The target was a plasmid stabilization protein from the Terrabacteria group, possibly a single domain of it.

Target sequence: MTVRLSTRGERDLRRLDPQVRRRIVAGLQALDSAAANLDIKPIKGSPPWFRLRVGEHRVLYRTIQNGFLVERIVSRQDLEKGVRTLE

Starting nanobody, numbered sequentially along the chain: EVQLVESGGGLVQAGESLRLSCAASGSVDLSYAVGWYRQPPGKQREGVAAIIFNVEPEYAESVKGRFAISKANAKNTVYLQMNSLRPEDTAVYYCKVKQSRTDYWGQGTQVTVSS

The predicted pose of the binder on its target:
């Protein structure tokens, strides 16, 4: 079971401020380890997608055969725009 | 099953460069985390450089600006370019690949930097 990033997910992560990026990376590692108290919700109207909250950012991901695929990492303000890019 | 084999170590003079390679056998995925660690004589193993989720590498402060980690996914190989080597860089260098919760370690390659 692993966490993988799509090309868009990698690009989103690279654009983040370094301290924010570090927090997101820690959140992804916590997702991989099934850590307790993760703030996860399904995205309404967009199965099979979920969002993980990390501070002011949202990680948009889905389950895949060997773990999780992260498609987007967006700010809270851009959540609706980010959801519209999911396919 | 997965084996990591380091190469490229040796004896060099201070100020010289070395490039370490770490070849991963099998169908290993390098996209989660790859890194280099070192164990100086008589000391504990310490982190040197890492790439996590294919983003910007991170380095120990003592090597920033001198060392560069990279990888070639098509060759299943991780690299460490070591420039401006110093005697305190003398250590056994290990590569590490993290695939989900499983850590894979190489057997190590000796780097010795003489003054």
């Amino acid at each position: 079971m692993t966490v993988r990033l799509s090309t868009r997910g990698e690009r989103d992560l690279r654009r983040l401020d370094p301290q924010v990026r570090r927090r997101i990376v820690a959140g992804l590692q916590a997702l991989d380890s099934a850590a307790a108290n993760l703030d996860i919700k399904p995205i309404k109207g967009s199965p099979p997608w979920f969002r993980l909250r990390v501070g002011e950012h949202r990680v948009l991901y889905r389950t895949i055969q060997n773990g999780f695929l992260v498609e987007r990492i967006v700010s809270r303000q851009d959540l609706e725009k980010g959801v519209r890019t999911l396919e | 099953e997965v084996q990591l084999v380091e190469s490229g170590g040796g004896l060099v003079q201070a100020g010289e460069s070395l490039r370490l390679s770490c070849a991963a056998s099998g169908s290993v995925d390098l996209s989660y985390a790859v890194g280099w660690y070192r164990q100086p004589p008589g000391k504990q193993r310490e982190g040197v450089a890492a790439i996590i989720f294919n983003v910007e590498p991170e380095y120990a402060e003592s090597v920033k600006g001198r060392f560069a980690i990279s990888k070639a996914n098509a060759k299943n190989t991780v690299y460490l370019q070591m420039n401006s080597l110093r005697p305190e860089d003398t250590a056994v260098y290990y590569c590490k690949v993290k695939q989900s919760r499983t850590d894979y370690w190489g057997q190590g390659t000796q780097v010795t930097v003489s003054s």

All structures and binding effects described here were predicted by computation, and none was measured in the laboratory.

## Mutant 1: S100→N

The first replacement, S100→N, lay in the binder's CDR3, where serine touched target T2 and hydrogen-bonded to target D32 and the backbone of M1. Against the target, it made for an essentially unchanged binder in the prediction, and the starting design remained the current lead. Asparagine only grazed M1 and T2, which suggested that the serine's hydrogen bonds had contributed little on balance.

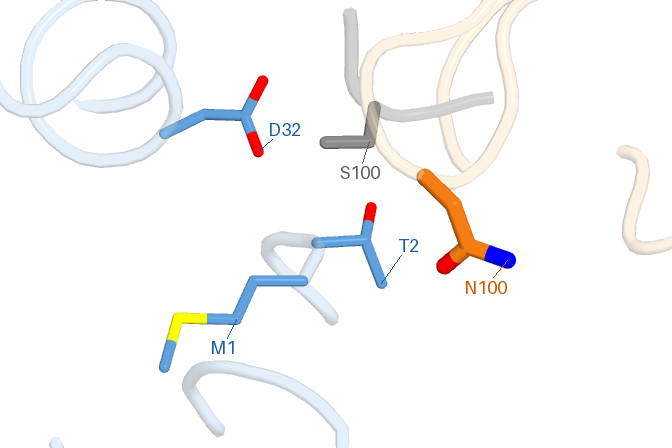
S100→N beside target M1, T2 and D32, with the old side chain in gray, the new one in orange and target residues in blue. Throughout, dashed lines are the polar contacts of just the one model drawn; some don't hold up in repeat predictions, and the text doesn't count them.

## Mutant 2: N54→Y

N54→Y altered a CDR2 residue that lay against target E10, hydrogen-bonded to it and made a backbone hydrogen bond with target R14. The model indicated that the replacement weakened the interface. The mutant could not be placed reliably on the target, perhaps because a bulky ring could not reproduce the close polar fit of a small amide.

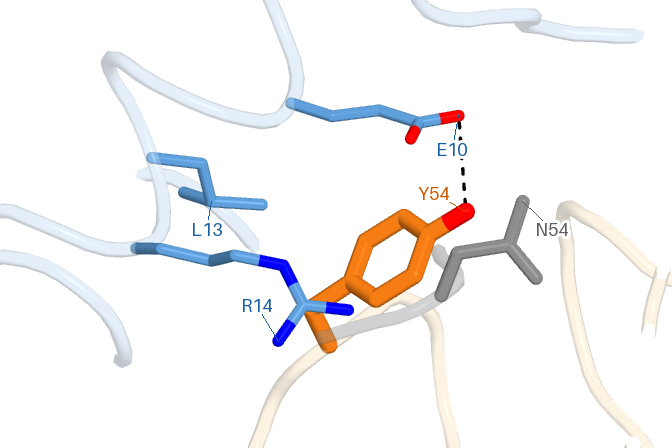
N54→Y with target E10, L13 and R14.

## Mutant 3: D29→S

In CDR1, D29→S removed an aspartate that formed a salt bridge with R4 on the target's N-terminal strand. Predicted affinity following the replacement turned out lower, and no dependable binding geometry emerged. Serine is short and neutral, so the lost charge pairing with the arginine was the likely cause.

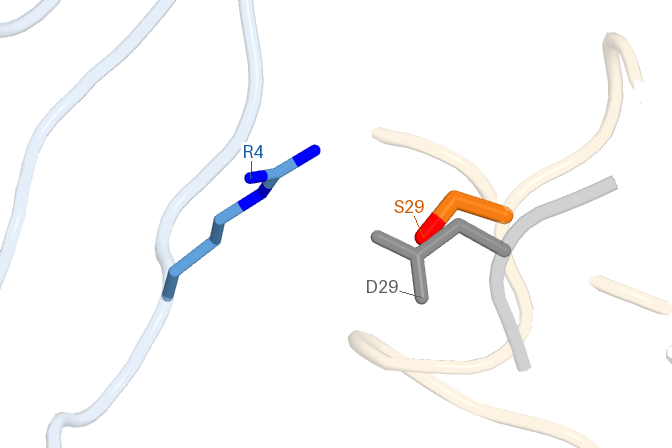
D29→S with target R4.

## Mutant 4: N54→R + E58→S

N54→R + E58→S changed two CDR2 residues, the asparagine bonded to target E10 and R14 and a glutamate at the fringe of target R22. Benchmarked against the current lead, the mutant ranked lower for predicted binding, and its placement was uncertain. Arginine might in principle have paired with E10, but it is long and would also have brought positive charge near R14. The effects of the two replacements could not be separated.

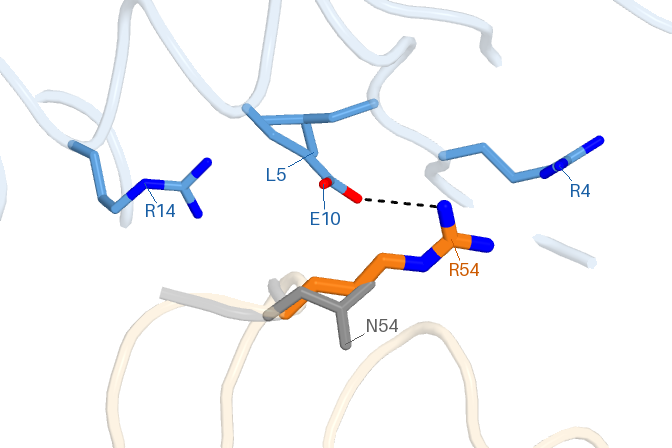
N54→R with target R4, L5, E10 and R14.

## Mutant 5: F53→H

F53→H concerned a CDR2 phenylalanine nestled among V3 and L5 of the target's strand and its helical residues V25 and L28. The replacement made for a worse binder in the model, with no trustworthy arrangement of the complex. Histidine is also aromatic, but its smaller, polar ring was probably a poor match for these aliphatic side chains.

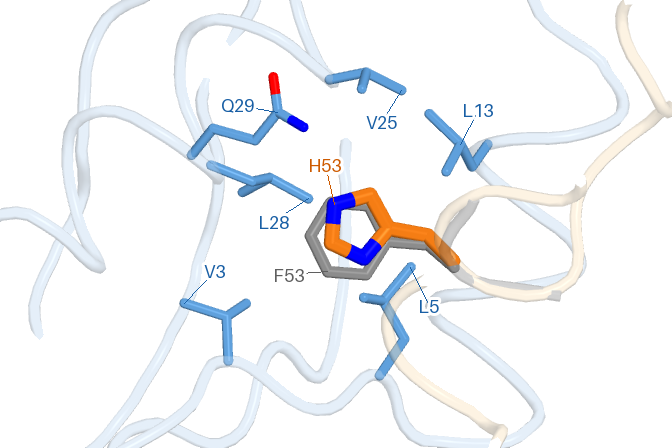
F53→H, laid onto the earlier design's pose, with target V3, L5, L13, V25, L28 and Q29.

## Mutant 6: I52→F + S100→N

I52→F + S100→N combined a change to a CDR2 isoleucine, which only skimmed target V25 and Q29, with the earlier change to the serine beside target M1, T2 and D32. According to the model, the pair strengthened the interface, and this mutant became the current lead. F52 rested against V25 and Q29, binder E58 settled against target R22, and N100 merely brushed T2. Since S100→N had been neutral alone, the gain probably came from the larger ring at position 52 reaching the helix more fully.

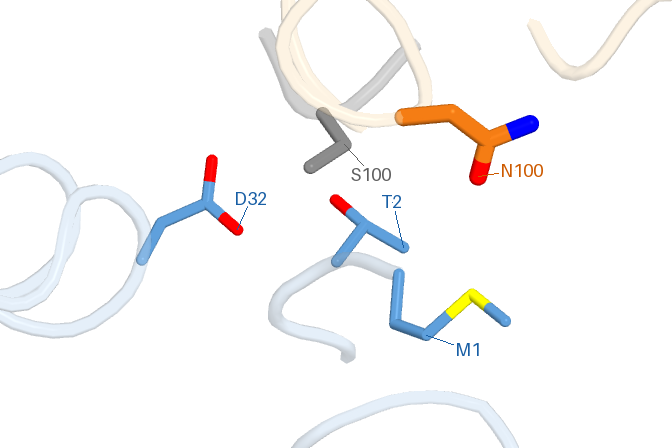
S100→N with target M1, T2 and D32.

## Mutant 7: F53→L + N54→S

F53→L + N54→S shrank adjacent CDR2 residues, the ring among target V3, L5, V25 and L28 and the amide bonded to target E10 and R14. Computed affinity turned out far lower, and the model found no convincing way to seat the mutant. Leucine may have underfilled the hydrophobic patch, and serine may have fallen short of E10, but neither replacement was tested alone.

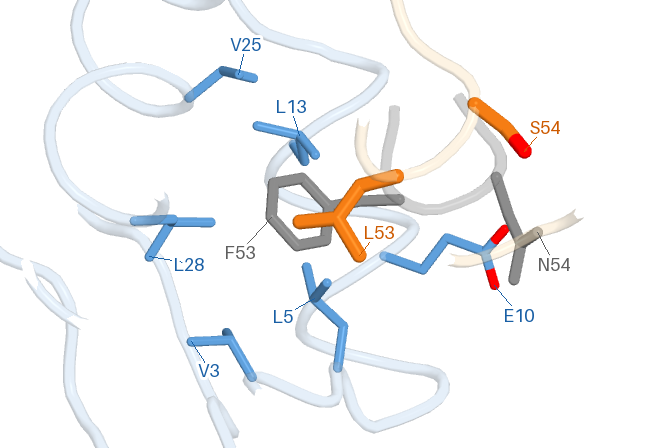
F53→L + N54→S with target V3, L5, E10, L13, V25 and L28.

## Mutant 8: E58→Q

E58→Q neutralized the CDR2 glutamate that now leaned on target R22, while preserving its size. The mutant ranked far higher than the current lead for predicted binding and took its place. Q58 made only glancing contact with R22 and V25. Elsewhere, binder Y32 gained contact with target V3, and binder N54 and V55 with target E10, while N54 lost its backbone hydrogen bond to R14. Removing an acid beside an arginine would not ordinarily be expected to help, and the local contacts did not explain the result. A more favorable seating of the whole binder was one possibility.

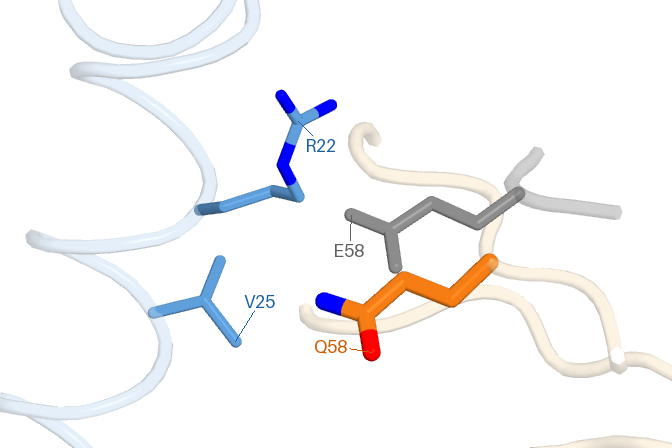
E58→Q with target R22 and V25.

## Mutant 9: R101→H

R101→H involved a CDR3 arginine that, in the current lead, lay against target M1 and D32, forming a salt bridge with D32 and a hydrogen bond to its backbone. The replacement made for a binder of about the same predicted strength and was not retained. Histidine contacted M1, T2 and D32 and hydrogen-bonded to D32 and the M1 backbone. These interactions apparently offset the loss of the salt bridge.

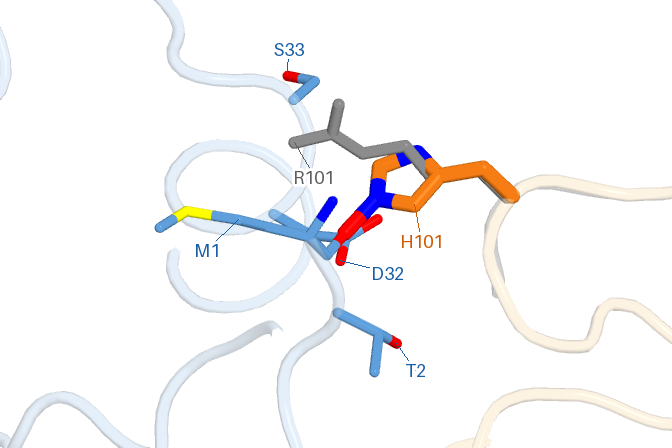
R101→H with target M1, T2, D32 and S33.

## Mutant 10: Y32→P

Y32→P removed a CDR1 tyrosine that touched target V3 and D32 and hydrogen-bonded to the latter. In the model, the replacement greatly weakened the interface. Proline contacted target T2 instead, and although binder N100 gained a hydrogen bond to T2, binder R101 lost its bond to the backbone of target D32. Proline has neither the reach nor the hydrogen-bond donor of tyrosine, and its constrained backbone may also have disturbed the loop.

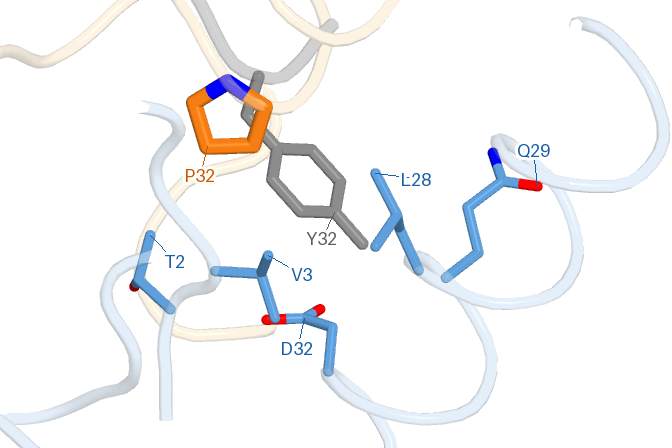
Binder Y32→P with target T2, V3, L28, Q29 and D32.

## Mutant 11: P57→I

P57→I affected a CDR2 proline that had no persistent contact with the target. Predicted affinity turned out higher, and the mutant became the current lead. Isoleucine did not engage the target consistently either, so contacts offered no explanation. Releasing the proline's backbone constraint may have let the neighboring interface residues sit more comfortably.

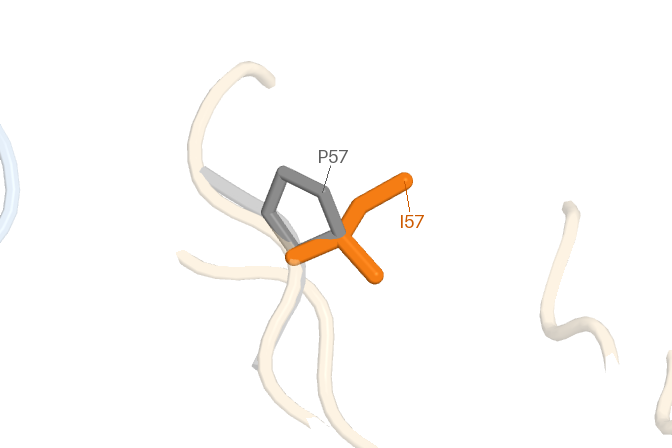
P57→I, with no target residue close enough to be drawn.

## Mutant 12: Y32→D

Y32→D put an acid in place of the CDR1 tyrosine that spanned target V3 and D32. Benchmarked against the current lead, the mutant ranked lower for modelled binding. The new aspartate kept no lasting contact, and binder F52 lost touch with target Q29. A new salt bridge from binder K98 to target D32 and a hydrogen bond from binder N100 to target T2 did not compensate. The short side chain probably could not fill the tyrosine's space, and its charge may have been repelled by target D32.

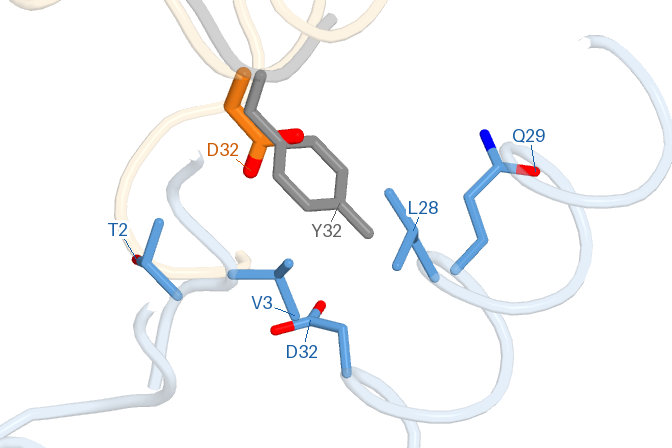
Binder Y32→D with target T2, V3, L28, Q29 and D32.

## Mutant 13: Y32→L + N100→Q

Y32→L + N100→Q replaced the same tyrosine beside target V3 and D32 and lengthened the CDR3 asparagine that lightly touched target M1 and T2. Together they made for a far worse binder by prediction. Leucine still met target D32, but without the hydrogen bond or the V3 contact, and Q100 only skirted T2. The loss was consistent with the other replacements of Y32, although the glutamine may have contributed.

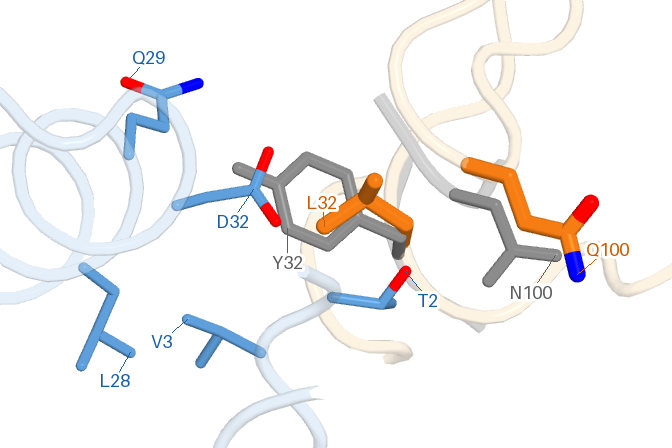
Binder Y32→L + N100→Q with target T2, V3, L28, Q29 and D32.

## Mutant 14: F53→Y

F53→Y added a hydroxyl to the CDR2 ring, which by this stage contacted target Q29 as well as V3, L5, V25 and L28. The model indicated a weaker interface. Tyrosine retained all of these neighbors, and binder N100 gained a hydrogen bond to target T2, so lost contacts could not account for the decline. A plausible cost was the burial of a polar group in largely hydrophobic surroundings.

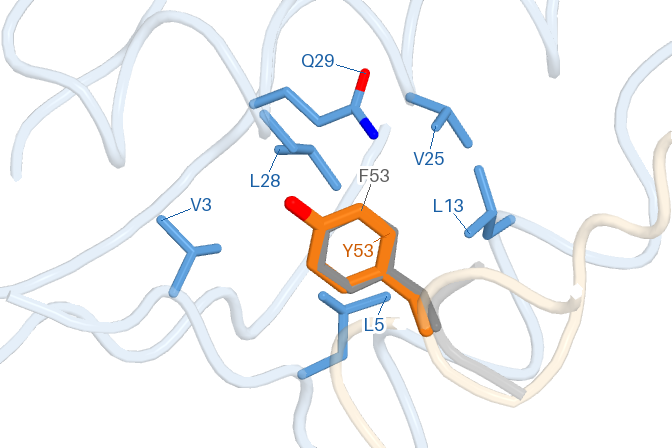
F53→Y with target V3, L5, L13, V25, L28 and Q29.

## Mutant 15: Y32→H

Y32→H substituted a smaller aromatic ring for the CDR1 tyrosine that touched target V3 and bonded to target D32. Affinity following the replacement was computed to be lower. Histidine stayed against target D32 but lost both the hydrogen bond and the V3 contact, while binder N100 again bonded to target T2. Aromaticity alone seemed insufficient, and the site probably needed tyrosine's length and terminal hydroxyl.

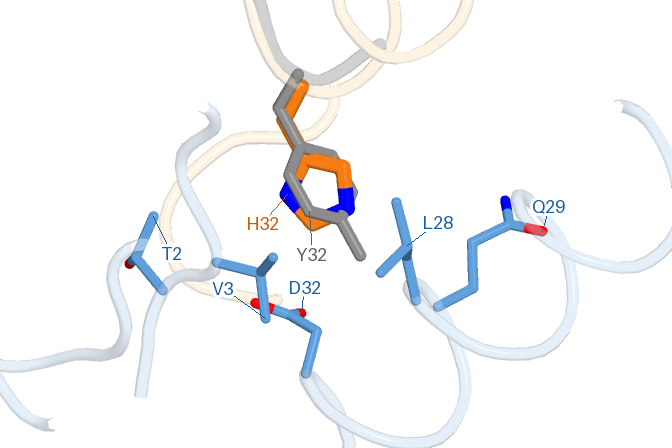
Binder Y32→H with target T2, V3, L28, Q29 and D32.

## Mutant 16: F53→T

F53→T placed a small, branched, polar residue where the CDR2 ring had met target V3, L5, V25, L28 and Q29. Compared with the current lead, the mutant ranked far lower for predicted binding, and its position on the target could not be established. Threonine presumably left much of the hydrophobic patch uncovered while adding an ill-suited hydroxyl.

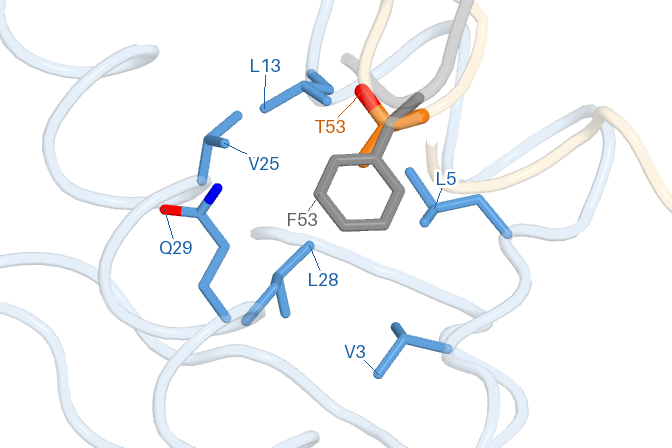
F53→T with target V3, L5, L13, V25, L28 and Q29.

## Mutant 17: F52→I + Q58→K

F52→I + Q58→K restored the original isoleucine where phenylalanine lay against target V25 and Q29, and introduced a positive charge where glutamine brushed target R22. The pair made for a worse binder in the model and was not carried forward. I52 touched V25 but not Q29, K58 had no stable partner, and binder E56 no longer lay against target R21. Reduced coverage of the helix and repulsion between the lysine and R22 were both plausible causes, which this mutant could not distinguish.

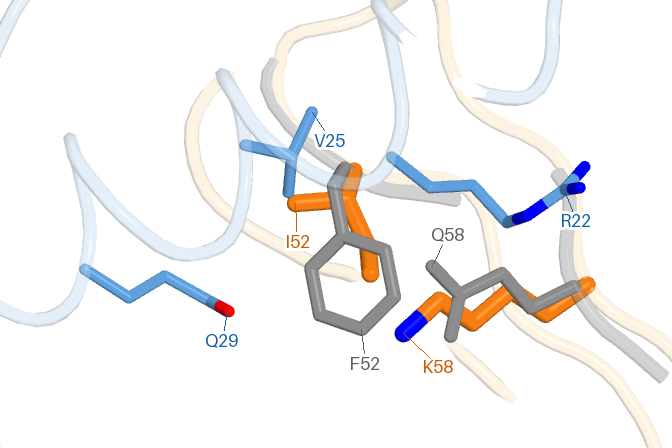
F52→I + Q58→K with target R22, V25 and Q29.

## The final design and the target's preferences

The best design overall was mutant 11, which carried I52→F + P57→I + E58→Q + S100→N. It ranked far above the starting nanobody for predicted binding, and its interface was modelled with confidence.

Final sequence: EVQLVESGGGLVQAGESLRLSCAASGSVDLSYAVGWYRQPPGKQREGVAAIFFNVEIQYAESVKGRFAISKANAKNTVYLQMNSLRPEDTAVYYCKVKQNRTDYWGQGTQVTVSS

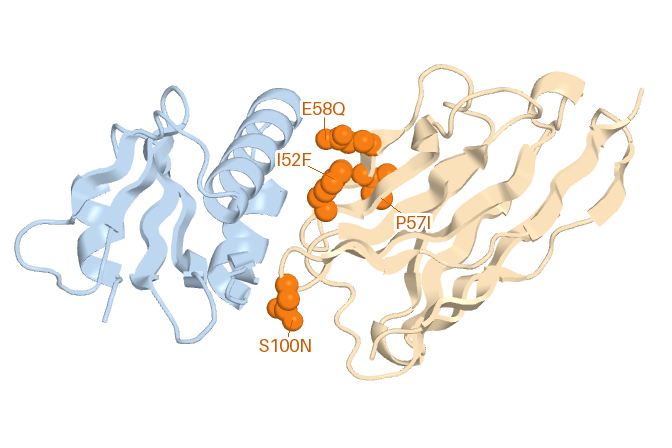
The final complex, with the target in pale blue, the binder in pale orange and the side chains that differ from the start as orange spheres.

The predictions favored an interface centered on CDR2, with a large, nonpolar ring at binder position 53 against target V3, L5, V25 and L28, and another phenylalanine at position 52 against target V25 and Q29. In CDR1, they favored tyrosine at position 32 to span target V3 and D32, and an acid at position 29 to pair with target R4. The compact amide of binder N54 appeared to suit target E10. Binder V55, against target E10, L13 and R14, and binder E56, salt-bridged to target R21, also contributed contacts, although neither was varied.

At the margin, the model preferred neutral glutamine to glutamate at binder position 58 and isoleucine to proline at 57, for reasons the contacts did not reveal. CDR3 seemed more tolerant, accepting serine or asparagine at 100 and arginine or histidine at 101. The changes to avoid, on these predictions, were smaller or more polar residues at 53, shorter side chains at 32, a bulky residue at 54 and loss of the negative charge at 29.